Researcher: The target is a DUF6252 family protein from Pseudomonas, or possibly one domain of it: MDLHSTQLSAAKSLANTTRAHINRNGTGFDYSPNWYGSALNDELIMFVSRRIDKGEPPFPIDYDEINFTFQKGLKVGTYPLGEGRSEAVLRYRSTLHGIWPEELTASLGSITITQFEVINGDYTIVANFEFSGGFEDPNNDGGTVNIDVTQGTVTISIAP

The starting binder has 67 residues: GKKIRTVTFTAEDLKGKKPEEMTPHQRLMVILQAREVREYRKRKGLPVPPPPVILNTRFPVTWEQDD

Predicted structure:
């Protein structure tokens, strides 16, 4: 096997990545998922990353997750996130803080797509992102959860 | 598990399949995708498909009863 060919194959097999720094109510941590899922149809491309702490995939008990949903046919560019936006929707979900899941749909922020290609039916999307928002704490009456997701990077490779 | 796990499929992979013919990963992704499709079509003012019949009493871990 050619070493160059081996390196290219390894790079493609590791193409799906997501990284971010997450701050939840002042506590920061790095997001480094260990599970990826994707699905696409005629209109949308969906990519799900999960950091699974406890449980069996695909339905773990303890995890957090960053979801990406893209309209098909997007071009390279910067897209705002938030209410009313349809080009890209990002969500952060966590079961790590109580029996009721926390979920933030990005209300402020943007995603900058630097690569959006379809090559032989395979999709490649590369982007940087950041987003934030807040919601009523589902596990503490009267509490508020504020989430800031920064330094986001994602590489998506879908071979239908 | 310390290895990264990747699950990928298209709508073509699921065309004509009944829920019992899907893997658990496919069922999860069908549920998640259905939400995004419904919200997308609502935002566009397009006809909104009904939610899938796969029950999810607690997203997404509580519905896994096999035959």
């Amino acid at each position: 096997m050619d070493l160059h060919s081996t390196q290219l194959s390894a790079a493609k097999s590791l193409a799906n990545t997501t990284r971010a720094h997450i701050n939840r109510n002042g506590t920061g941590f790095d997001y480094s998922p260990n599970w990826y899922g994707s699905a696409l149809n005629d209109e949308l491309i969906m990519f799900v990353s999960r950091r699974i702490d406890k449980g069996e995939p695909p339905f773990p008990i303890d995890y957090d997750e960053i979801n990406f949903t893209f309209q098909k046919g997007l071009k390279v560019g910067t897209y705002p996130l938030g209410e009313g936006r349809s080009e890209a929707v990002l969500r952060y979900r966590s079961t790590l803080h109580g029996i009721w899941p926390e979920e933030l749909t990005a209300s402020l922020g943007s995603i900058t797509i630097t690569q959006f290609e379809v090559i032989n039916g395979d999709y490649t999307i590369v982007a940087n992102f950041e987003f934030s928002g807040g919601f009523e704490d589902p596990n503490n009456d009267g509490g508020t959860v504020n989430i800031d997701v920064t330094q986001g990077t994602v590489t998506i490779s879908i071979a239908p | 598990g310390k290895k990264i796990r990747t699950v990928t499929f298209t709508a073509e992979d699921l065309k004509g399949k009944k829920p019992e013919e899907m893997t658990p990963h496919q069922r999860l992704m069908v549920i998640l995708q259905a939400r995004e499709v419904r919200e997308y079509r609502k935002r566009k003012g397009l006809p909104v498909p009904p939610p899938p019949v796969i029950l999810n009493t607690r997203f997404p871990v509580t519905w896994e009863q096999d035959d």

Where does it sit?

Modeller: Mostly on the target's strands. The binder's first strand pairs, backbone to backbone, with target Y36, S38 and L40. Its helix covers target W35, M46 and V48, with charged contacts at target E43, R91 and E103. All structures and outcomes here are predictions, and none is a measurement. Each mutant is compared with the incumbent, the best binder so far.

Researcher: Is binding impaired by F59→L, in the binder's second strand?

Modeller: No, it's predicted to be preserved. The phenylalanine only grazes target R50 and Y63, and leucine only grazes the target's own F59, so little seems at stake. The incumbent stays.

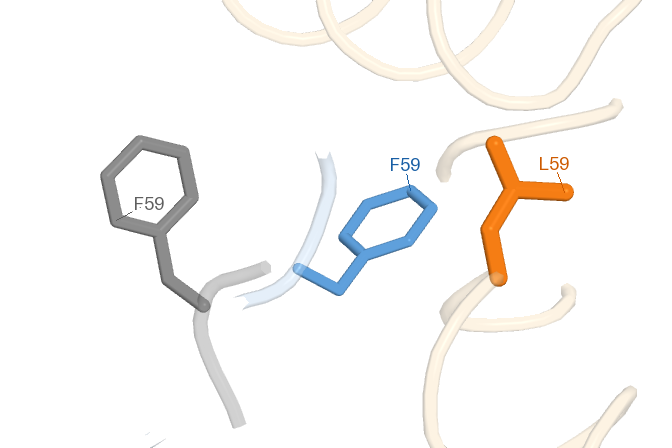
F59→L near target F59, with the old binder laid onto the new pose; old side chains are gray, new ones orange and target residues blue. Throughout, dashed lines are the polar contacts of just the one model drawn; a bond that most other predictions lack is treated as absent in the text.

Researcher: Briefly: R5→K, in the first strand, and binding?

Modeller: No predicted effect. Lysine gives up arginine's contact with target W35 but keeps the backbone hydrogen bond to target Y36, which may matter more.

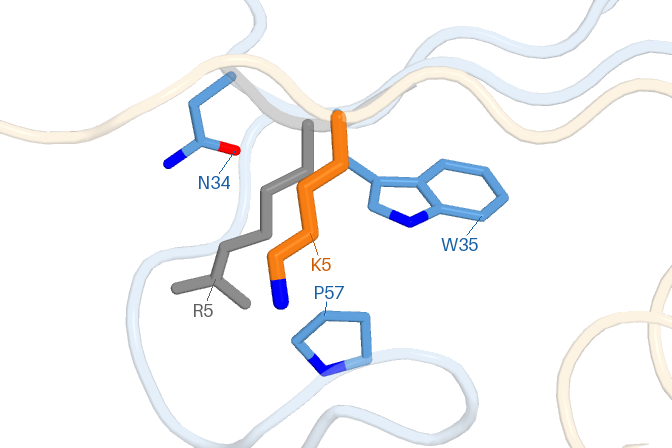
R5→K with target N34, W35 and P57.

Researcher: Following Q33→K and R43→L, both in the helix, how does the binder compare with the incumbent?

Modeller: It's predicted to bind far worse, with no reliable placement. Q33 rested on target A39 and M46, a greasy spot for a charge, while R43 hydrogen-bonded to the backbone of target R85, which leucine's side chain cannot do. Either change could be responsible.

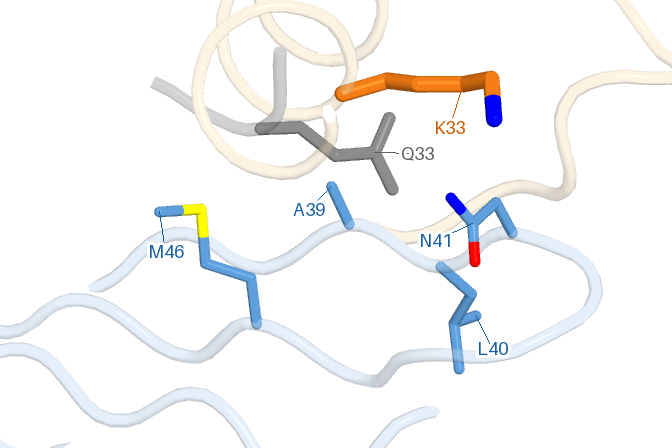
Q33→K with target A39, L40, N41 and M46.

Researcher: Do P24→M and R41→A, also in the helix, make the binder stickier?

Modeller: No, less sticky in the prediction, and it docks differently. Position 24 moves from target P58 to L44, and alanine loses R41's salt bridge to target E43. This mutant can't separate the two effects.

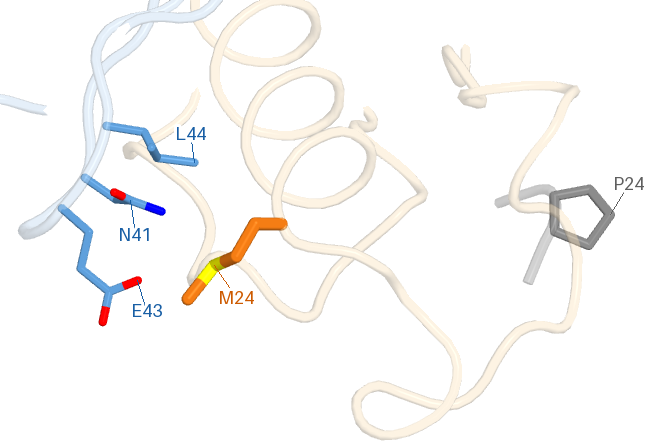
P24→M with target N41, E43 and L44, the old binder laid onto the new pose.

Researcher: Does M29→Q, in the helix, favour binding or disfavour it?

Modeller: The prediction strongly disfavours it, and no dependable pose emerges. Methionine lies over target G37, S38 and A39, where small residues leave room for a flexible hydrophobic chain. Glutamine is similar in length, but probably brings an amide where it lacks hydrogen-bond partners.

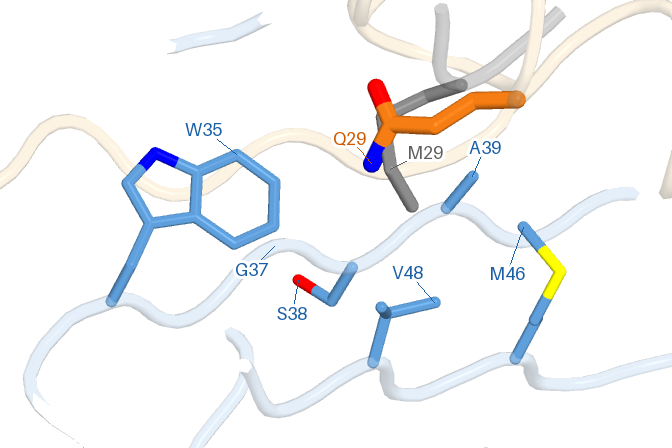
M29→Q laid onto the earlier pose, with target W35, G37, S38, A39, M46 and V48.

Researcher: Is binding impaired by T6→I, in the first strand?

Modeller: Yes, severely in the prediction, which leaves the pose uncertain. Threonine merely brushes target N16 and Y36, so the contacts don't explain a loss this large.

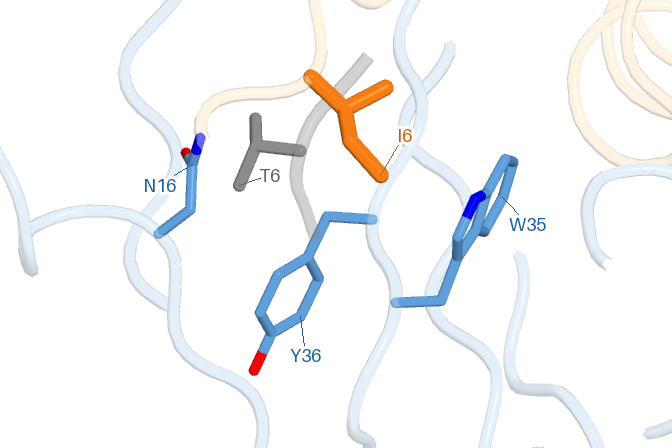
T6→I laid onto the earlier pose, with target N16, W35 and Y36.

Researcher: Briefly: R41→S on its own, and binding?

Modeller: It's predicted to impair it, and the pose changes. Serine is short and neutral, and makes no lasting contact where arginine reached target E43. This lone change suggests the salt bridge helps hold the helix in place.

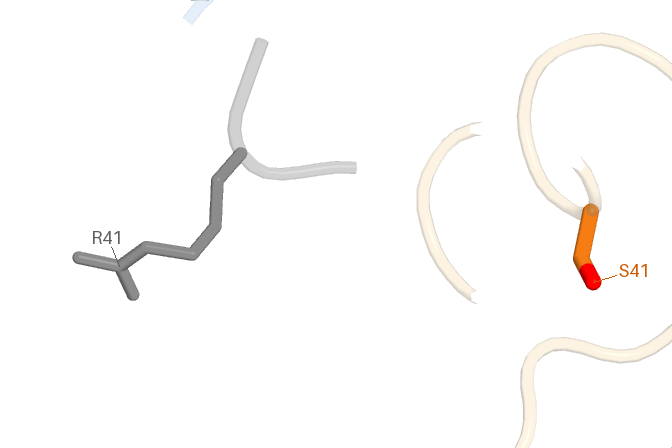
R41→S, the old binder laid onto the new pose, with no target residue close enough to draw.

Researcher: Following R43→Y, how does the binder compare with the incumbent?

Modeller: It's expected to bind far worse, without a trustworthy pose. Arginine lay against target G84 and hydrogen-bonded to the backbone of target R85. A rigid ring, like leucine earlier, may be unable to reproduce that flexible, polar reach into the loop.

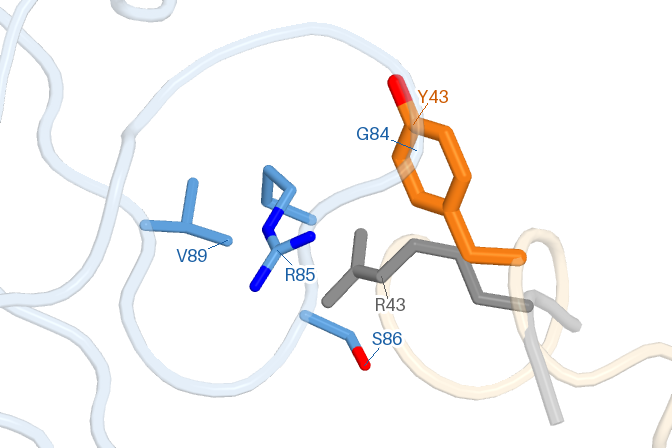
R43→Y with target G84, R85, S86 and V89.

Researcher: Do Q33→Y and E64→A make the binder stickier?

Modeller: No, about equally sticky as modelled. Tyrosine keeps target A39 and M46, adds L40, N41 and L44, and hydrogen-bonds to N41 and L44. Position 64, in the second strand, has no lasting contact either way. A ring evidently fits at 33, but the extra contacts bring this pair no clear gain, so the incumbent stays.

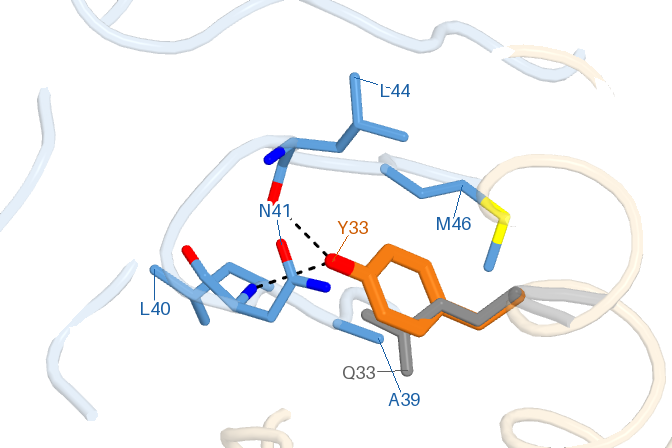
Q33→Y with target A39, L40, N41, L44 and M46.

Researcher: Does V7→I, in the first strand, favour binding or disfavour it?

Modeller: Neither, the prediction suggests. Both side chains are beta-branched and suit a strand, and the backbone bonds to target Y36 and S38 persist, although binder R5 slips off target W35.

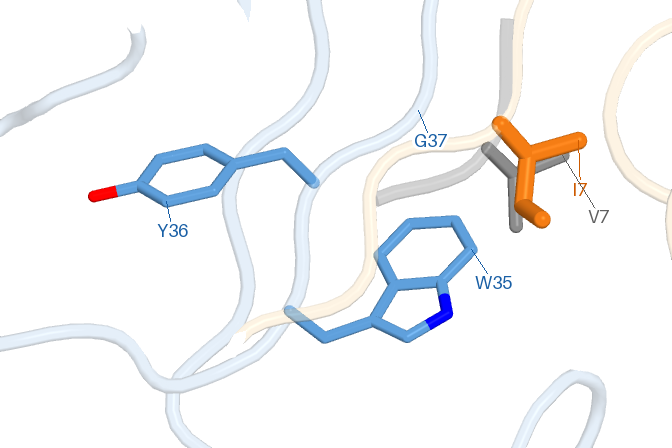
V7→I with target W35, Y36 and G37.

Researcher: Is binding impaired by T8→Y and R58→T, one in each strand?

Modeller: Yes, it's predicted to be badly impaired, in a different pose. T8's hydrogen bond to target S38 is gone, and tyrosine just skims target R93. Neither residue at 58 holds onto the target, which makes position 8 the likelier cause, though that isn't isolated.

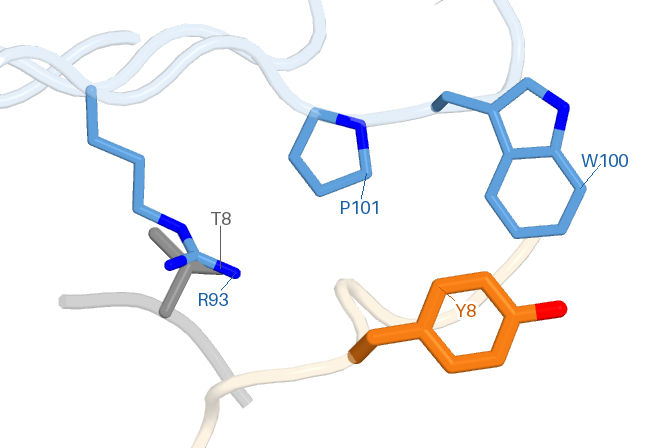
T8→Y with target R93, W100 and P101, the old binder laid onto the new pose.

Researcher: Briefly: P24→A and binding?

Modeller: No effect is predicted. Alanine rests on target P58 as proline did, so the ring seems dispensable.

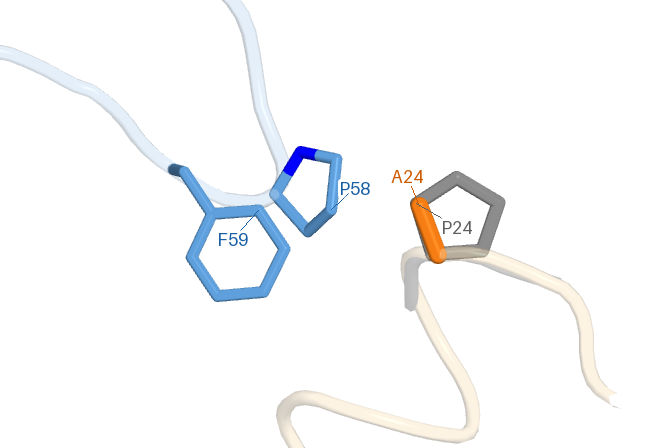
P24→A with target P58 and F59.

Researcher: Following R58→W and F59→Q, how does the binder compare with the incumbent?

Modeller: It's predicted to bind comparably. Position 58 stays unengaged, 59 loses its faint contacts with target R50 and Y63, and binder R5 leaves target W35. In this pose these second-strand side chains seem to contribute little.

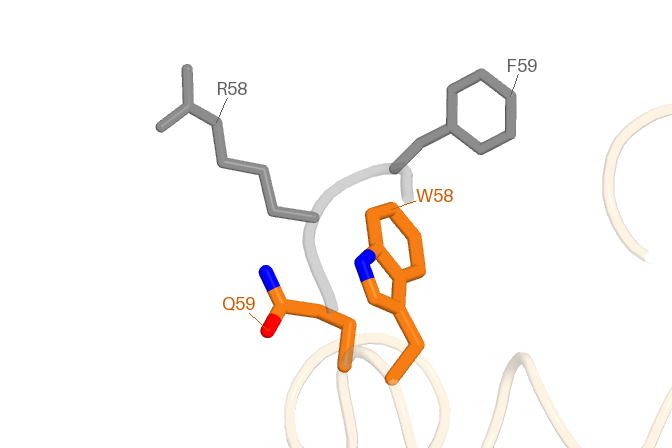
F59→Q and R58→W, the old binder laid onto the new pose, with no target residue close enough to draw.

Researcher: Does P60→K, in the second strand, make the binder stickier?

Modeller: Yes, much stickier in the prediction, and this mutant becomes the incumbent. Proline had no lasting contact, and it lacks the backbone NH used in strand pairing. K60 makes a backbone hydrogen bond with target S38, and the pose shifts. Binder I4 and R5 lose their packing on target N34, W35 and Y36, while M29 gains target W35 and E36 gains target M46 and a hydrogen bond to T69. Removing proline probably lets the second strand take over the pairing from the first.

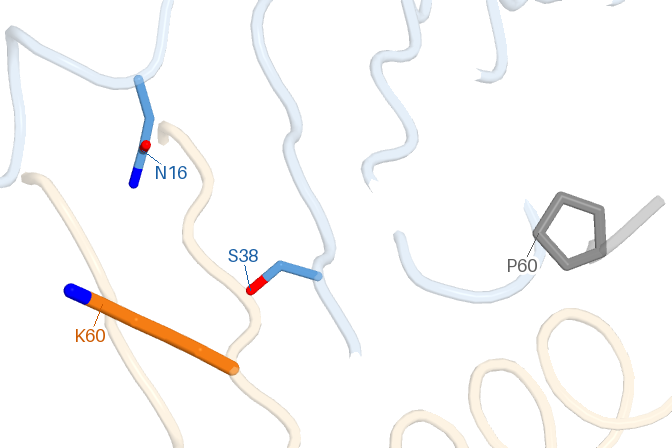
P60→K with target N16 and S38, the old binder laid onto the new pose.

Researcher: With K60 carried forward, does P24→R favour binding or disfavour it?

Modeller: Neither, as computed. Arginine lies against target P58 and F59 just as proline now does. Together with alanine, that suggests a tolerant position.

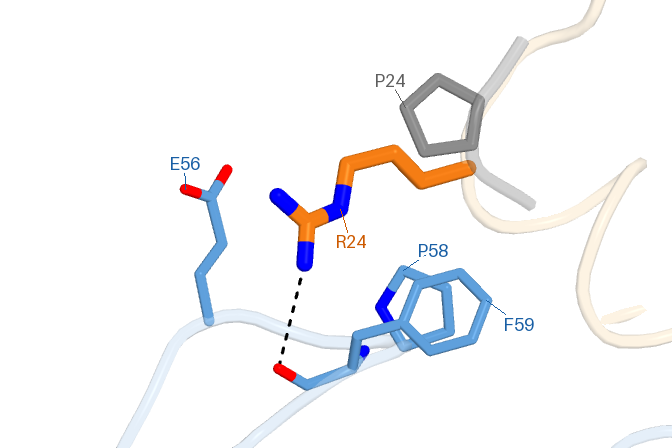
P24→R with target E56, P58 and F59.

Researcher: Is binding impaired by K60→T and V61→L?

Modeller: Yes, the prediction has it impaired. Threonine keeps the backbone bond to target S38 and leucine still touches target W35, but binder H25 loses W35 and binder E64 loses target N34. Leucine may reshape the packing around the tryptophan, or lysine's side chain may matter; the pair can't tell us which.

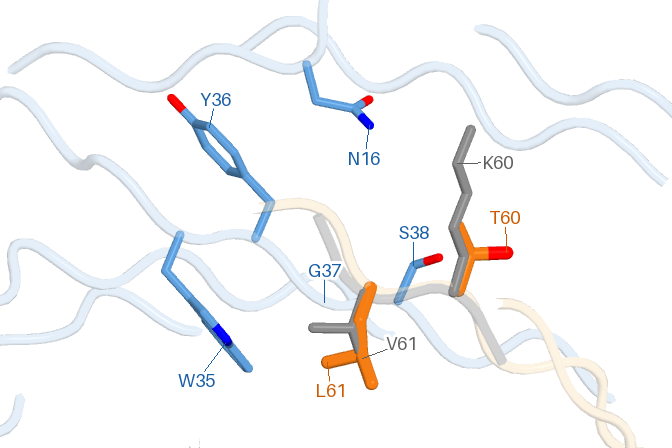
K60→T and V61→L with target N16, W35, Y36, G37 and S38.

Researcher: Briefly: P24→M with R41→N, and binding?

Modeller: The pair is predicted to impair it. Methionine keeps target P58 and F59, but asparagine loses the salt bridge to target E43. Binder Y40 also leaves E43, binder H25 leaves target W35, and binder R35 comes near the like-charged target R93. Given the serine result, losing R41 is the likelier cause.

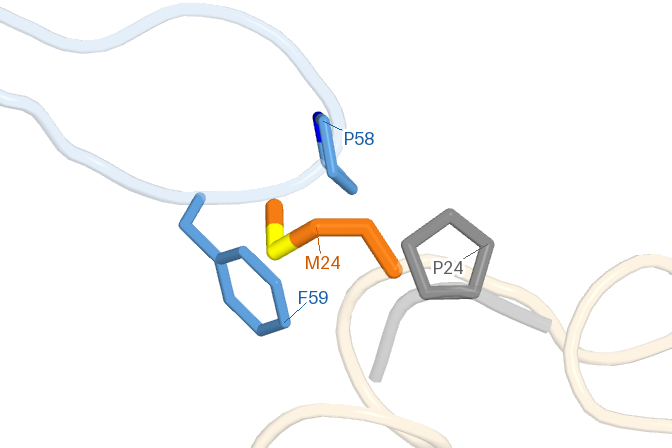
P24→M with target P58 and F59.

Researcher: Following Q33→F and the loop change P51→N, how does the binder compare with the incumbent?

Modeller: It's predicted to bind better, and both changes carry forward. Phenylalanine extends glutamine's contacts with target A39 and M46 to L40, N41 and L44, plausibly filling a largely hydrophobic patch. Binder V37, N56 and R58 gain target L44, D42 and L40 respectively, while binder T57 leaves target N41. Position 51 has no lasting contact but could alter the loop, so the ring can't take sole credit.

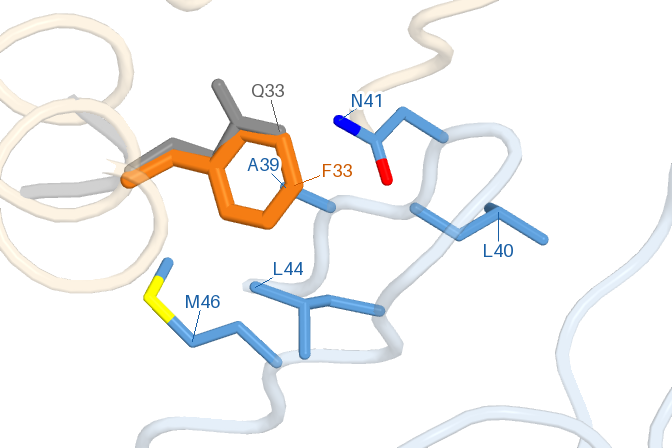
Q33→F with target A39, L40, N41, L44 and M46.

Researcher: Does Y40→T, in the helix, make the binder stickier?

Modeller: No, it's expected to be about equally sticky, so the incumbent stays. Tyrosine spans target E43, L44, Q71 and S86, whereas threonine keeps only L44. Binder K44 gains a hydrogen bond to target Q71, which may compensate.

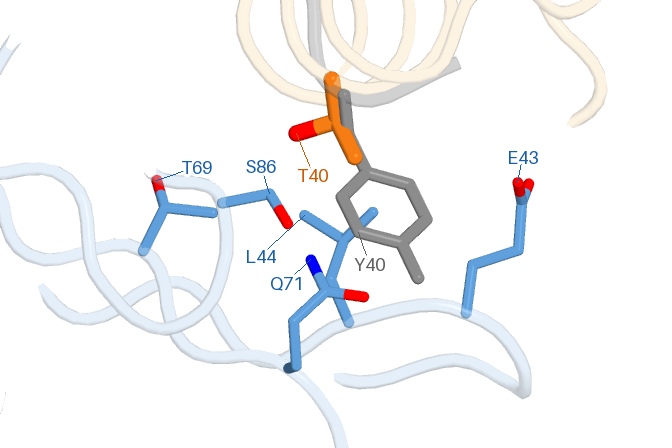
Y40→T with target E43, L44, T69, Q71 and S86.

Researcher: Which design comes out best overall?

Modeller: The one with Q33→F, P51→N and P60→K, predicted to bind far better than the start, with a confidently modelled interface: GKKIRTVTFTAEDLKGKKPEEMTPHQRLMVILFAREVREYRKRKGLPVPPNPVILNTRFKVTWEQDD

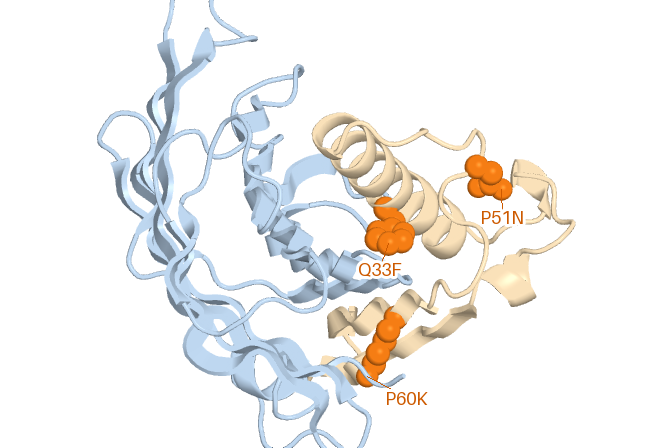
The final complex, target pale blue and binder pale orange, with side chains that differ from the start as orange spheres.

Researcher: What does this target want from a binder?

Modeller: The predictions favour a strand that pairs along the target's exposed strand edge. Binder R58, K60, T62 and E64 make backbone bonds to target L40, S38, Y36 and N34, so avoid proline at 60. Lysine there with valine at 61, against target W35, fares better than threonine with leucine. The tolerance seen earlier at 58, 59 and 64 may not hold in this pose.

They also favour a hydrophobic helix face: methionine rather than glutamine at 29, over target W35, G37 and S38, and probably phenylalanine at 33, against target A39, L44 and M46. Binder L28 and L32 complete that face, and binder R35 and E36 form salt bridges with target E103 and R91, though none of these is tested.

Keep arginine at 41 for target E43 and, judging from the earlier pose, at 43 for the backbone of target R85. Avoid short neutral residues at the former and leucine or tyrosine at the latter. In that earlier pose, isoleucine at 6 and the pair containing tyrosine at 8 are also costly. Positions 24 and 40 look the most forgiving in the predictions.